Antibody contacts with a bacterial DUF2442 protein

The site on this bacterial DUF2442 domain-containing protein poses a mixed chemical problem. Aromatic and aliphatic side chains lie among acids and polar groups, spread over helices, strands and loops, so an antibody Fv has to cover nonpolar surface without leaving buried polar atoms short of partners. All structures and binding effects here are computed, and none comes from an experiment.

Target sequence: MIFHKIKNVKAMDNLILKIIFENEEVRYYDVKNLICEHKDFEILKDINLFTLVKVDTGGYGISWNDELDISCNTLYYSHYSPS

Starting Fv: VH: EVKLHQSGAELVNPGASVKISCKAPGYSFAFHNIEWVKQRPGHGLEWIGEILPYPGFINYNEKFKDKATFTADTSSNTAYMQLSSLTSDDSAVYYCAKQPLLYWGQGTTVTVSS VL: DIELTQSPSSMYASLGERVTITCKASQDIDDFLNWFQQKPGKSPKTLIYHTDNLLDGVPSRFSGSGSGQDYSLIISSLEFEDMGIYYCLQDYGLPWTFGGGTKLELK

Folding the sequences together gives this model.
């Protein structure tokens, strides 16, 4: 599959991410569903960790730390997004 | 830096199957493409295909679609590649990689006895 | 499939020399060209992604250039640790394909 690379990510209120892709598409993601389905992401309820999100090298994903990251294609095709 | 850990070397008979594991450290396994690559001396590198466990996509290189089968176990953060109907042409080093070939596993050598 | 033709297949170079390795694609790949190094008995190590972006921890003597079908990896001043085989890879279109490799040896 082609890579829908990420240009920028911003942590918003209520565990929402704003993601800008390299093609300038903007998508908002509600991380609460991710946390509900995947226990390892529960630590993102800590706002100090949640706001540390950064775009990975090459735009291939986003990371909060060395253990918690999500690829650009998961974010692009994911059903975790608020509509 | 993310490091992938692969299962150990395999010595197998022709016609058998082998299953190679690839474990990613951390908790984000399901949310990344895992790429599989074959390397033989004198034949270079070949992309076998990829798996994205969430939301659930598999792409095989057409050349390998009848040879390789990808699975994943999200509870153990492990991807698997099964190679079937082994022949001497399948003797190679097999790599998994994450974040499209940016972080490689250590490789798994498969030797098909003649 | 998109073919990558890598040149030269092997070369000898001296310490401190400028080394250039080329990769030509069979079609325009829109800068989706990556470079990696492999030392004997080791896993590949990615050096450069998307034509000219150096991966963290890769020495600044490595650089990439190119566009369209024509791409190059450049080592500005060769060091002993740079010996190995260099591969290009396109991630523009499926299936992903690799160049044939360039073996770099100390003269």
């Amino acid at each position: 599959m082609i890579f829908h690379k990420i240009k920028n990510v911003k942590a918003m209120d209520n565990l929402i991410l704003k993601i800008i892709f390299e093609n300038e598409e903007v998508r908002y993601y509600d991380v609460k569903n991710l946390i509900c389905e995947h226990k390892d992401f529960e630590i993102l309820k800590d706002i100090n960790l949640f706001t540390l999100v950064k775009v990975d090298t090459g735009g291939y994903g986003i990371s909060w730390n060395d253990e918690l990251d999500i690829s650009c294609n998961t974010l692009y095709y994911s059903h975790y997004s608020p509509s | 830096e993310v490091k992938l850990h692969q299962s150990g070397a395999e010595l197998v008979n022709p016609g058998a199957s082998v299953k190679i594991s690839c474990k990613a450290p951390g908790y984000s396994f399901a949310f990344h493409n895992i790429e599989w690559v074959k390397q033989r001396p004198g034949h270079g590198l070949e992309w076998i295909g990829e798996i994205l466990p969430y939301p659930g996509f598999i792409n095989y290189n057409e050349k390998f679609k009848d040879k390789a089968t990808f699975t994943a176990d999200t509870s153990s953060n492990t991807a698997y590649m099964q190679l079937s109907s082994l022949t001497s042409d399948d003797s190679a080093v097999y790599y998994c990689a994450k974040q499209p070939l940016l972080y490689w596993g250590q490789g798994t050598t498969v030797t098909v006895s003649s | 499939d998109i073919e990558l033709t890598q040149s030269p297949s092997s070369m000898y170079a001296s310490l401190g020399e400028r080394v250039t390795i080329t990769c030509k694609a069979s079609q325009d790949i829109d800068d989706f060209l990556n470079w990696f190094q492999q030392k004997p008995g080791k896993s590949p190590k990615t050096l450069i992604y998307h034509t000219d972006n150096l991966l963290d921890g890769v020495p600044s003597r490595f650089s990439g250039s190119g566009s369209g079908q024509d791409y190059s990896l450049i080592i500005s001043s060769l060091e002993f640790e740079d010996m190995g085989i260099y591969y290009c890879l396109q991630d523009y279109g499926l299936p992903w394909t690799f160049g044939g490799g360039t073996k770099l040896e100390l003269k």

Residues are numbered sequentially along each chain, not by an antibody numbering scheme. In the starting model, heavy-chain CDR-H1 lies against the target's D69 to S71 strand and nearby helices, CDR-H2 reaches target M1 and Y77, and CDR-H3 and the light chain cover target F3, K5, T57 and Y60. Each design is made from the best design so far and compared with it.

The first design is heavy-chain L52→F + F57→W. Both original residues rest against target M1, with L52 also touching target N73 and F57 touching target Y77. The pair comes out far behind in the prediction, and no reliable complex emerges. Two larger side chains may crowd the space around target M1, though their effects cannot be separated.

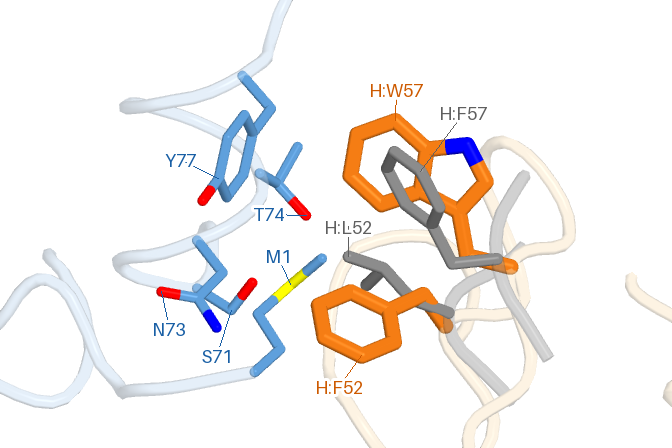
Heavy-chain L52→F + F57→W near target M1, N73 and Y77, with old side chains gray, new ones orange and target residues blue. Each close-up shows one of several predicted models, with close polar atoms joined by dashes; the text goes by what most predictions agree on, which may be fewer bonds.

Next is heavy-chain P100→E + light-chain L55→F. The proline, in CDR-H3, packs against target Y60, while the leucine has no lasting contact. Predicted binding is greatly reduced, and the binding position becomes uncertain. Glutamate plausibly costs the loop some rigidity and puts a charge where a nonpolar ring met the tyrosine.

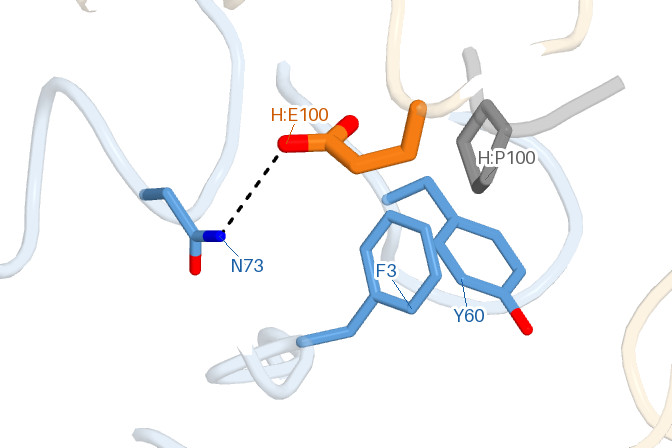
Heavy-chain P100→E with target F3, Y60 and N73.

In heavy-chain A30→L + light-chain Y49→G, the alanine being replaced grazes target T74, and the framework tyrosine lies against target T57. Predicted binding is essentially unchanged, and the starting design is kept. Neither new residue holds a contact, while heavy-chain Y54 gains one with target H38. The tyrosine's packing on target T57 seems dispensable, unless other changes offset its loss.

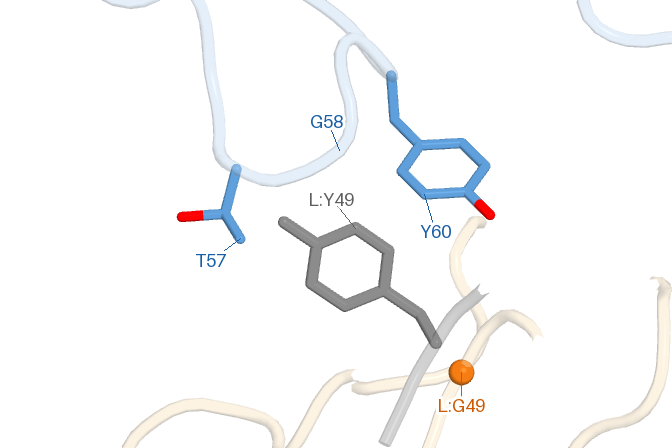
Light-chain Y49→G with target T57, G58 and Y60.

Heavy-chain F31→L + E35→V + P100→E follows. F31 sits among target L34, H38, F41, I70 and T74, and its backbone hydrogen-bonds to target S71 and T74. E35 has no steady partner, and P100 meets target Y60. The combination is expected to reduce affinity sharply and cannot be placed with confidence. Leucine may fill the phenylalanine's pocket poorly, but P100→E has already appeared in one large predicted loss.

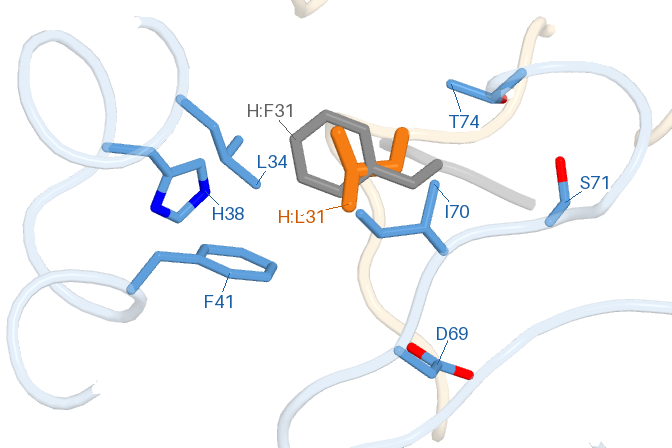
Heavy-chain F31→L among target L34, H38, F41, I70 and T74.

Heavy-chain Y54→H + P55→N alters neighbors in CDR-H2. Y54 packs against target Y80 and hydrogen-bonds through its backbone to target T74, and P55 lies on target Y77. This design comes out behind in the prediction, with an unsettled binding mode. Losing the proline could loosen the turn and its nonpolar contact, although the histidine may also contribute.

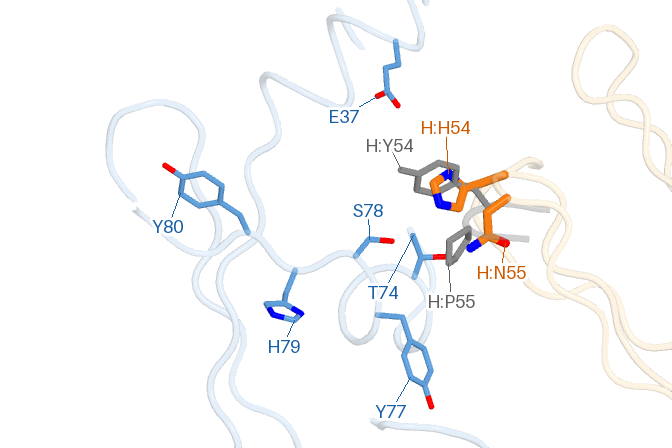
Heavy-chain Y54→H + P55→N near target T74, Y77 and Y80.

Heavy-chain G26→N + light-chain Y49→W replaces a glycine with no regular target contact and the tyrosine beside target T57. The pair is predicted to be harmful, and the model finds no convincing arrangement. Tryptophan may be too bulky at a position that accepted glycine, or CDR-H1 may need the backbone freedom of G26.

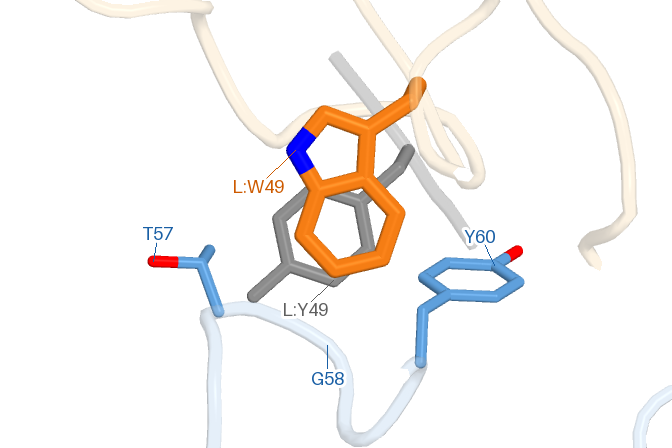
Light-chain Y49→W with target T57, G58 and Y60.

With heavy-chain F31→E + N33→M, the substitutions fall on the pocket-filling phenylalanine and an asparagine that only brushes target M1 and N73. Predicted binding is much reduced, leaving no trustworthy contacts to inspect. Burying a carboxylate among target L34, F41 and I70 would be costly, which makes the glutamate the likelier cause.

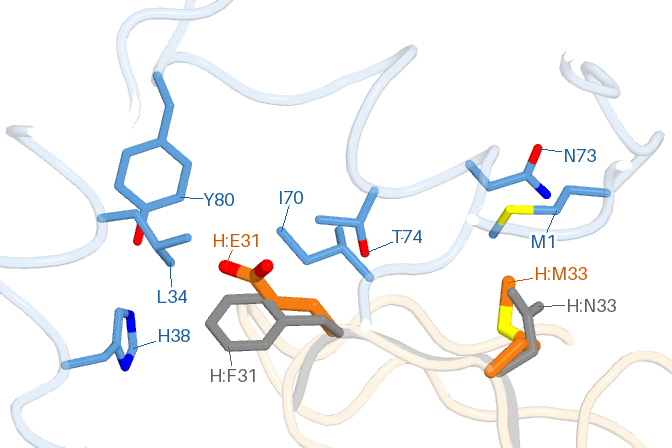
Heavy-chain F31→E + N33→M laid onto the earlier design's pose, with target M1, L34, H38, I70 and N73.

Then comes heavy-chain G26→Q + S28→Y. G26 stays clear of the target, whereas S28 hydrogen-bonds to the backbone of target E67 and D69 and to the D69 side chain. The design is expected to reduce affinity, and its placement is doubtful. Tyrosine carries its hydroxyl much farther from the backbone and probably cannot reproduce serine's short-range bonds. The glycine is also lost again.

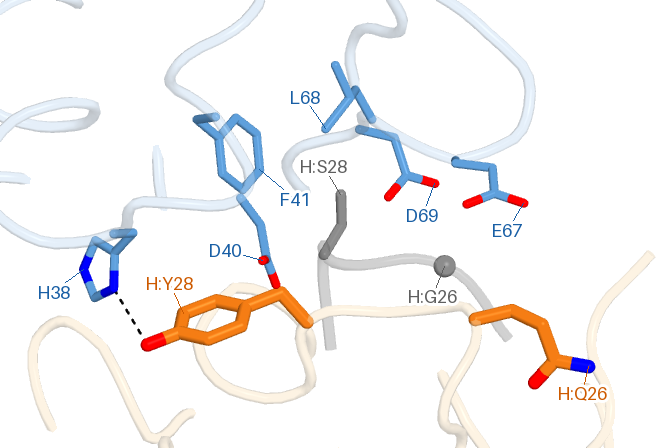
Heavy-chain G26→Q + S28→Y near target D40, E67, L68 and D69.

Heavy-chain L52→D + F57→L returns to the pair that covers target M1, N73 and Y77. It comes out far behind in the prediction, without a dependable complex. Neither side chain grows this time, so crowding cannot be the whole explanation. The shared loss of L52 suggests that its shape and nonpolar character both matter.

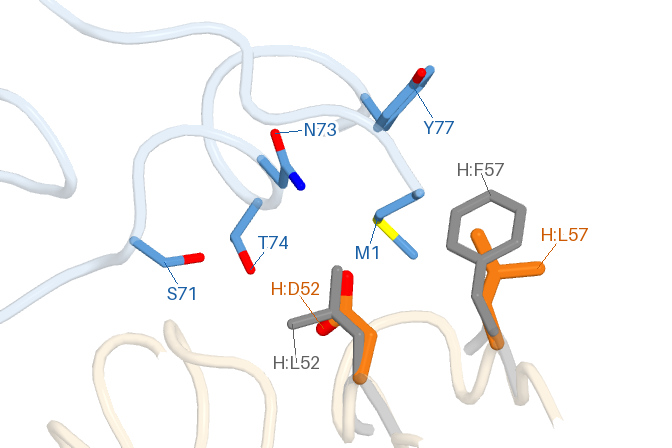
Heavy-chain L52→D + F57→L laid onto the earlier design's pose, with target M1, N73 and Y77.

Heavy-chain F31→L + light-chain N34→T combines a change in the pocket by target F41 and I70 with one at an asparagine lacking steady contact. Predicted binding is reduced, and the orientation is again uncertain. Each design lacking F31 has lost ground, consistent with a pocket that prefers an aromatic ring, though none changes F31 alone.

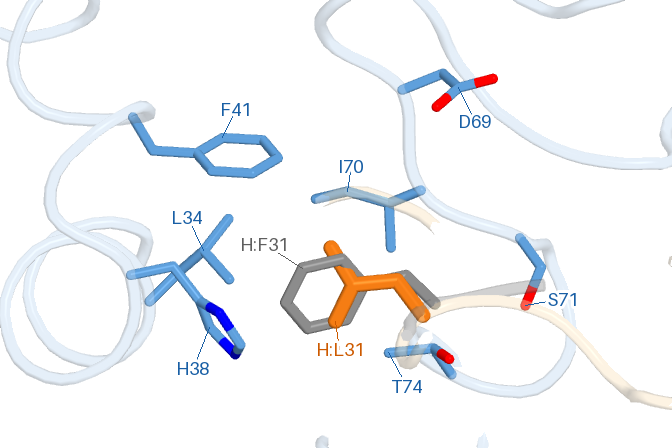
Heavy-chain F31→L with target L34, H38, F41, I70 and S71.

In heavy-chain E50→D + Y54→D, the glutamate being replaced hydrogen-bonds to the backbone of target M1, and the tyrosine contacts target T74 and Y80. The pair is expected to enhance affinity and becomes the best design so far. D50 keeps the hydrogen bond and adds packing against target M1, while light-chain L94 gains target I2. D54 retains the backbone bond to target T74 but gives up the Y80 packing and sits near the like charge of target E37. The shorter acid at position 50 may let the target's first residues settle closer; the new contacts at position 54 offer no obvious advantage.

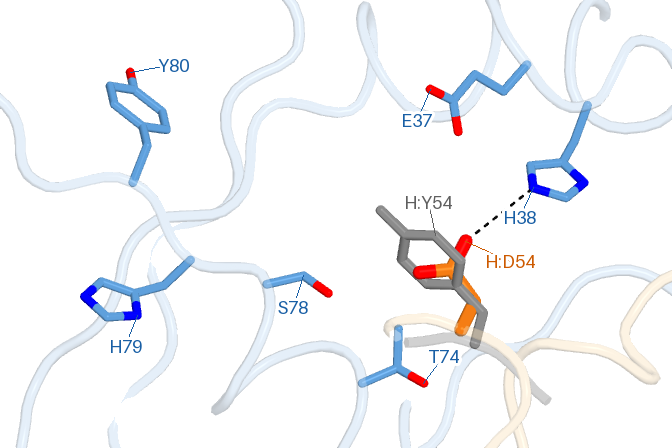
Heavy-chain Y54→D with target E37, H38, T74 and Y80.

On that background comes heavy-chain N33→Q + light-chain Y49→H. In the current model N33 touches target F3, and Y49 packs against target T57 and G58 and hydrogen-bonds to the G58 backbone. Predicted binding is greatly improved, and both substitutions are carried forward. Q33 lies against target M1 and hydrogen-bonds to target N73, while H49 packs on target Y60. Glutamine's extra methylene plausibly brings its amide within reach of N73, a bond that the methionine tried earlier could not make in the same way. The histidine may share the credit.

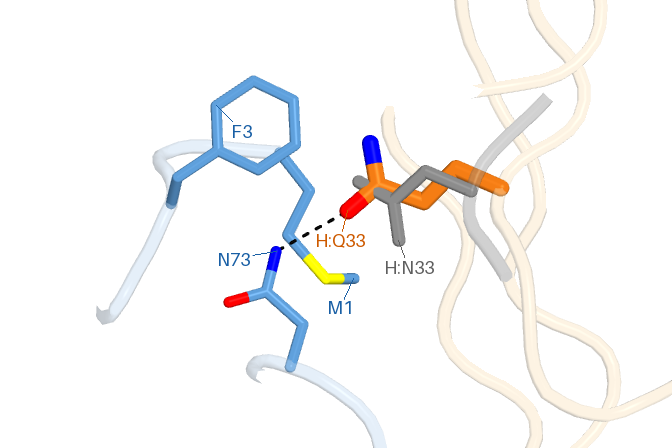
Heavy-chain N33→Q with target M1, F3 and N73.

Heavy-chain L52→F + P55→Q replaces the leucine against target M1 and N73 and the proline against target Y77. The design is predicted to be very harmful and yields no credible docking. L52→F has now fared badly with F57 intact as well, which fits a snug leucine site, although the missing proline confounds the comparison.

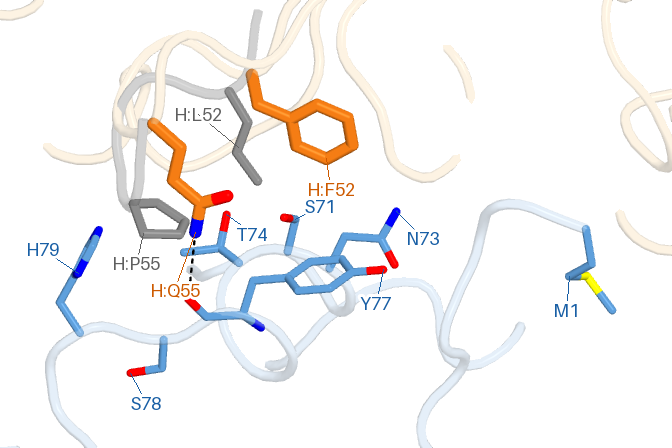
Heavy-chain L52→F + P55→Q near target M1, N73 and Y77.

Heavy-chain L52→N + light-chain D91→S changes the same leucine along with a CDR-L3 aspartate that touches target F3. Predicted binding falls steeply, and the complex is poorly defined. Asparagine is close to leucine in size but polar, so it probably makes a poor neighbor for the methionine side chain of target M1.

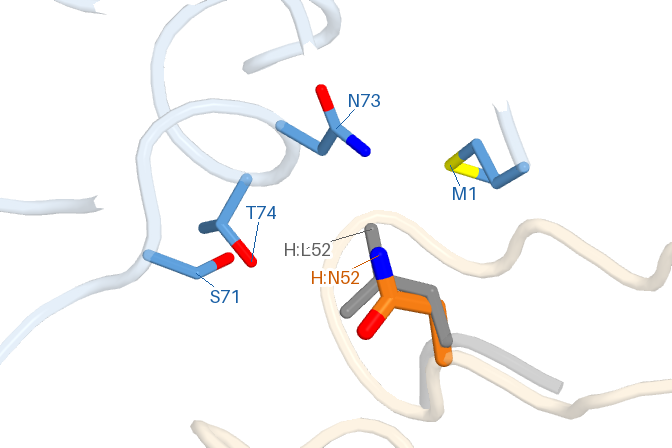
Heavy-chain L52→N laid onto the earlier design's pose, with target M1, S71, N73 and T74.

The next design is heavy-chain D54→S + light-chain D91→E. In the best design so far, D54 remains near target E37 but hydrogen-bonds to target H38 and Y80 as well as T74, and D91 rests on target F3. The pair comes out behind in the prediction. S54 keeps only the backbone bond to target T74, while E91 still touches target F3 and adds a hydrogen bond to target Y60. The aspartate's bonds at position 54 may outweigh its repulsion from E37, or the longer acid may fit less well at position 91.

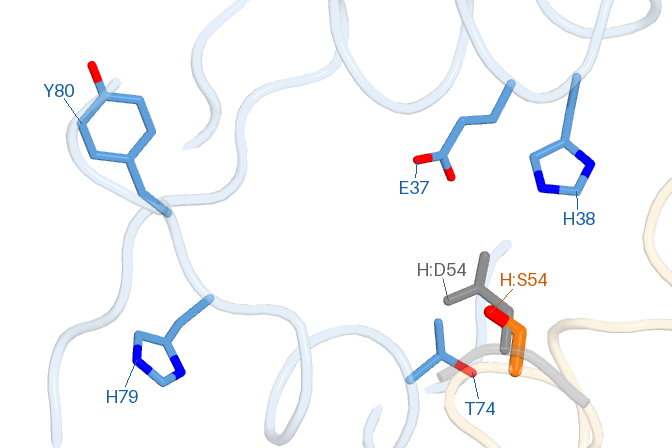
Heavy-chain D54→S with target E37, H38, T74 and Y80.

Heavy-chain S28→Y + Q33→Y + light-chain W96→E touches both chains. S28 bonds to target E67 and D69, Q33 meets target M1 and N73, and W96 packs against target M1 and I2. A large drop in affinity is expected, and no clear binding mode survives. Two bulky rings replace well-placed polar groups and a charge replaces nonpolar cover, so any of the three could be responsible.

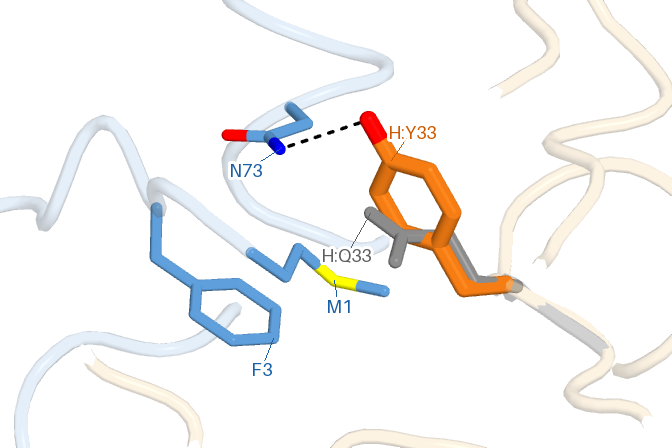
Heavy-chain Q33→Y with target M1, F3 and N73.

Heavy-chain F57→I + light-chain H50→D + D91→N replaces the phenylalanine on target M1 and Y77, a histidine that hydrogen-bonds to target K5, and the aspartate on target F3. The design comes out ahead in the prediction and is kept. Heavy-chain I57 preserves both contacts, so an aromatic ring appears unnecessary there. Light-chain D50 forms a salt bridge with target K5 and both packs against and hydrogen-bonds to target Y60, which light-chain H49 no longer touches. Light-chain N91 only skims target F3 and Y60. The salt bridge is an attractive explanation, perhaps helped by removing the acid at position 91, but no substitution is isolated.

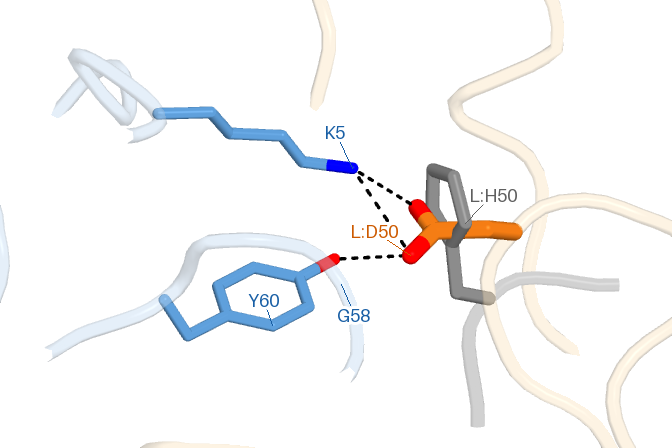
Light-chain H50→D with target K5, G58 and Y60.

This is the best design overall, far ahead of the start in the prediction and with a confidently modelled interface. It carries heavy-chain N33→Q + E50→D + Y54→D + F57→I and light-chain Y49→H + H50→D + D91→N.

Its sequence is: VH: EVKLHQSGAELVNPGASVKISCKAPGYSFAFHQIEWVKQRPGHGLEWIGDILPDPGIINYNEKFKDKATFTADTSSNTAYMQLSSLTSDDSAVYYCAKQPLLYWGQGTTVTVSS VL: DIELTQSPSSMYASLGERVTITCKASQDIDDFLNWFQQKPGKSPKTLIHDTDNLLDGVPSRFSGSGSGQDYSLIISSLEFEDMGIYYCLQNYGLPWTFGGGTKLELK

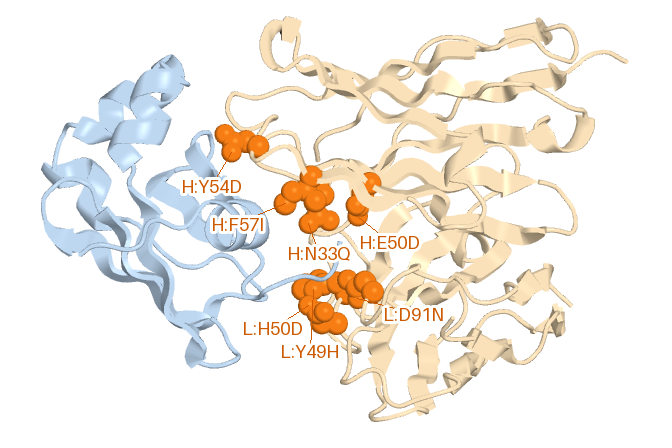
The whole final complex, with the target pale blue, the binder pale orange and side chains that differ from the start as orange spheres.

The predictions favor keeping CDR-H1 anchored by an aromatic heavy-chain F31 among target L34, H38, F41 and I70, with small S28 and H32 hydrogen-bonding to target D69. Around target M1 they favor heavy-chain L52, a nonpolar residue such as isoleucine at heavy-chain 57, and light-chain L94 and W96. Heavy-chain P55 and P100 are best left against target Y77 and Y60. The favored polar groups have the reach or charge to suit a particular partner: heavy-chain Q33 for target N73, heavy-chain D50 for the target M1 backbone, and light-chain D50 for target K5 and Y60. Aspartate is also retained at heavy-chain 54, although its side-chain hydrogen bonds are absent from the final model.

The predictions argue against larger or polar replacements for heavy-chain L52, leucine or glutamate at heavy-chain 31, tyrosine at heavy-chain 28, and acids in place of heavy-chain P100 or light-chain W96. Because every design changes several residues together, these preferences are inferences, firmest for heavy-chain L52 and F31, where different replacements repeatedly accompany a predicted loss.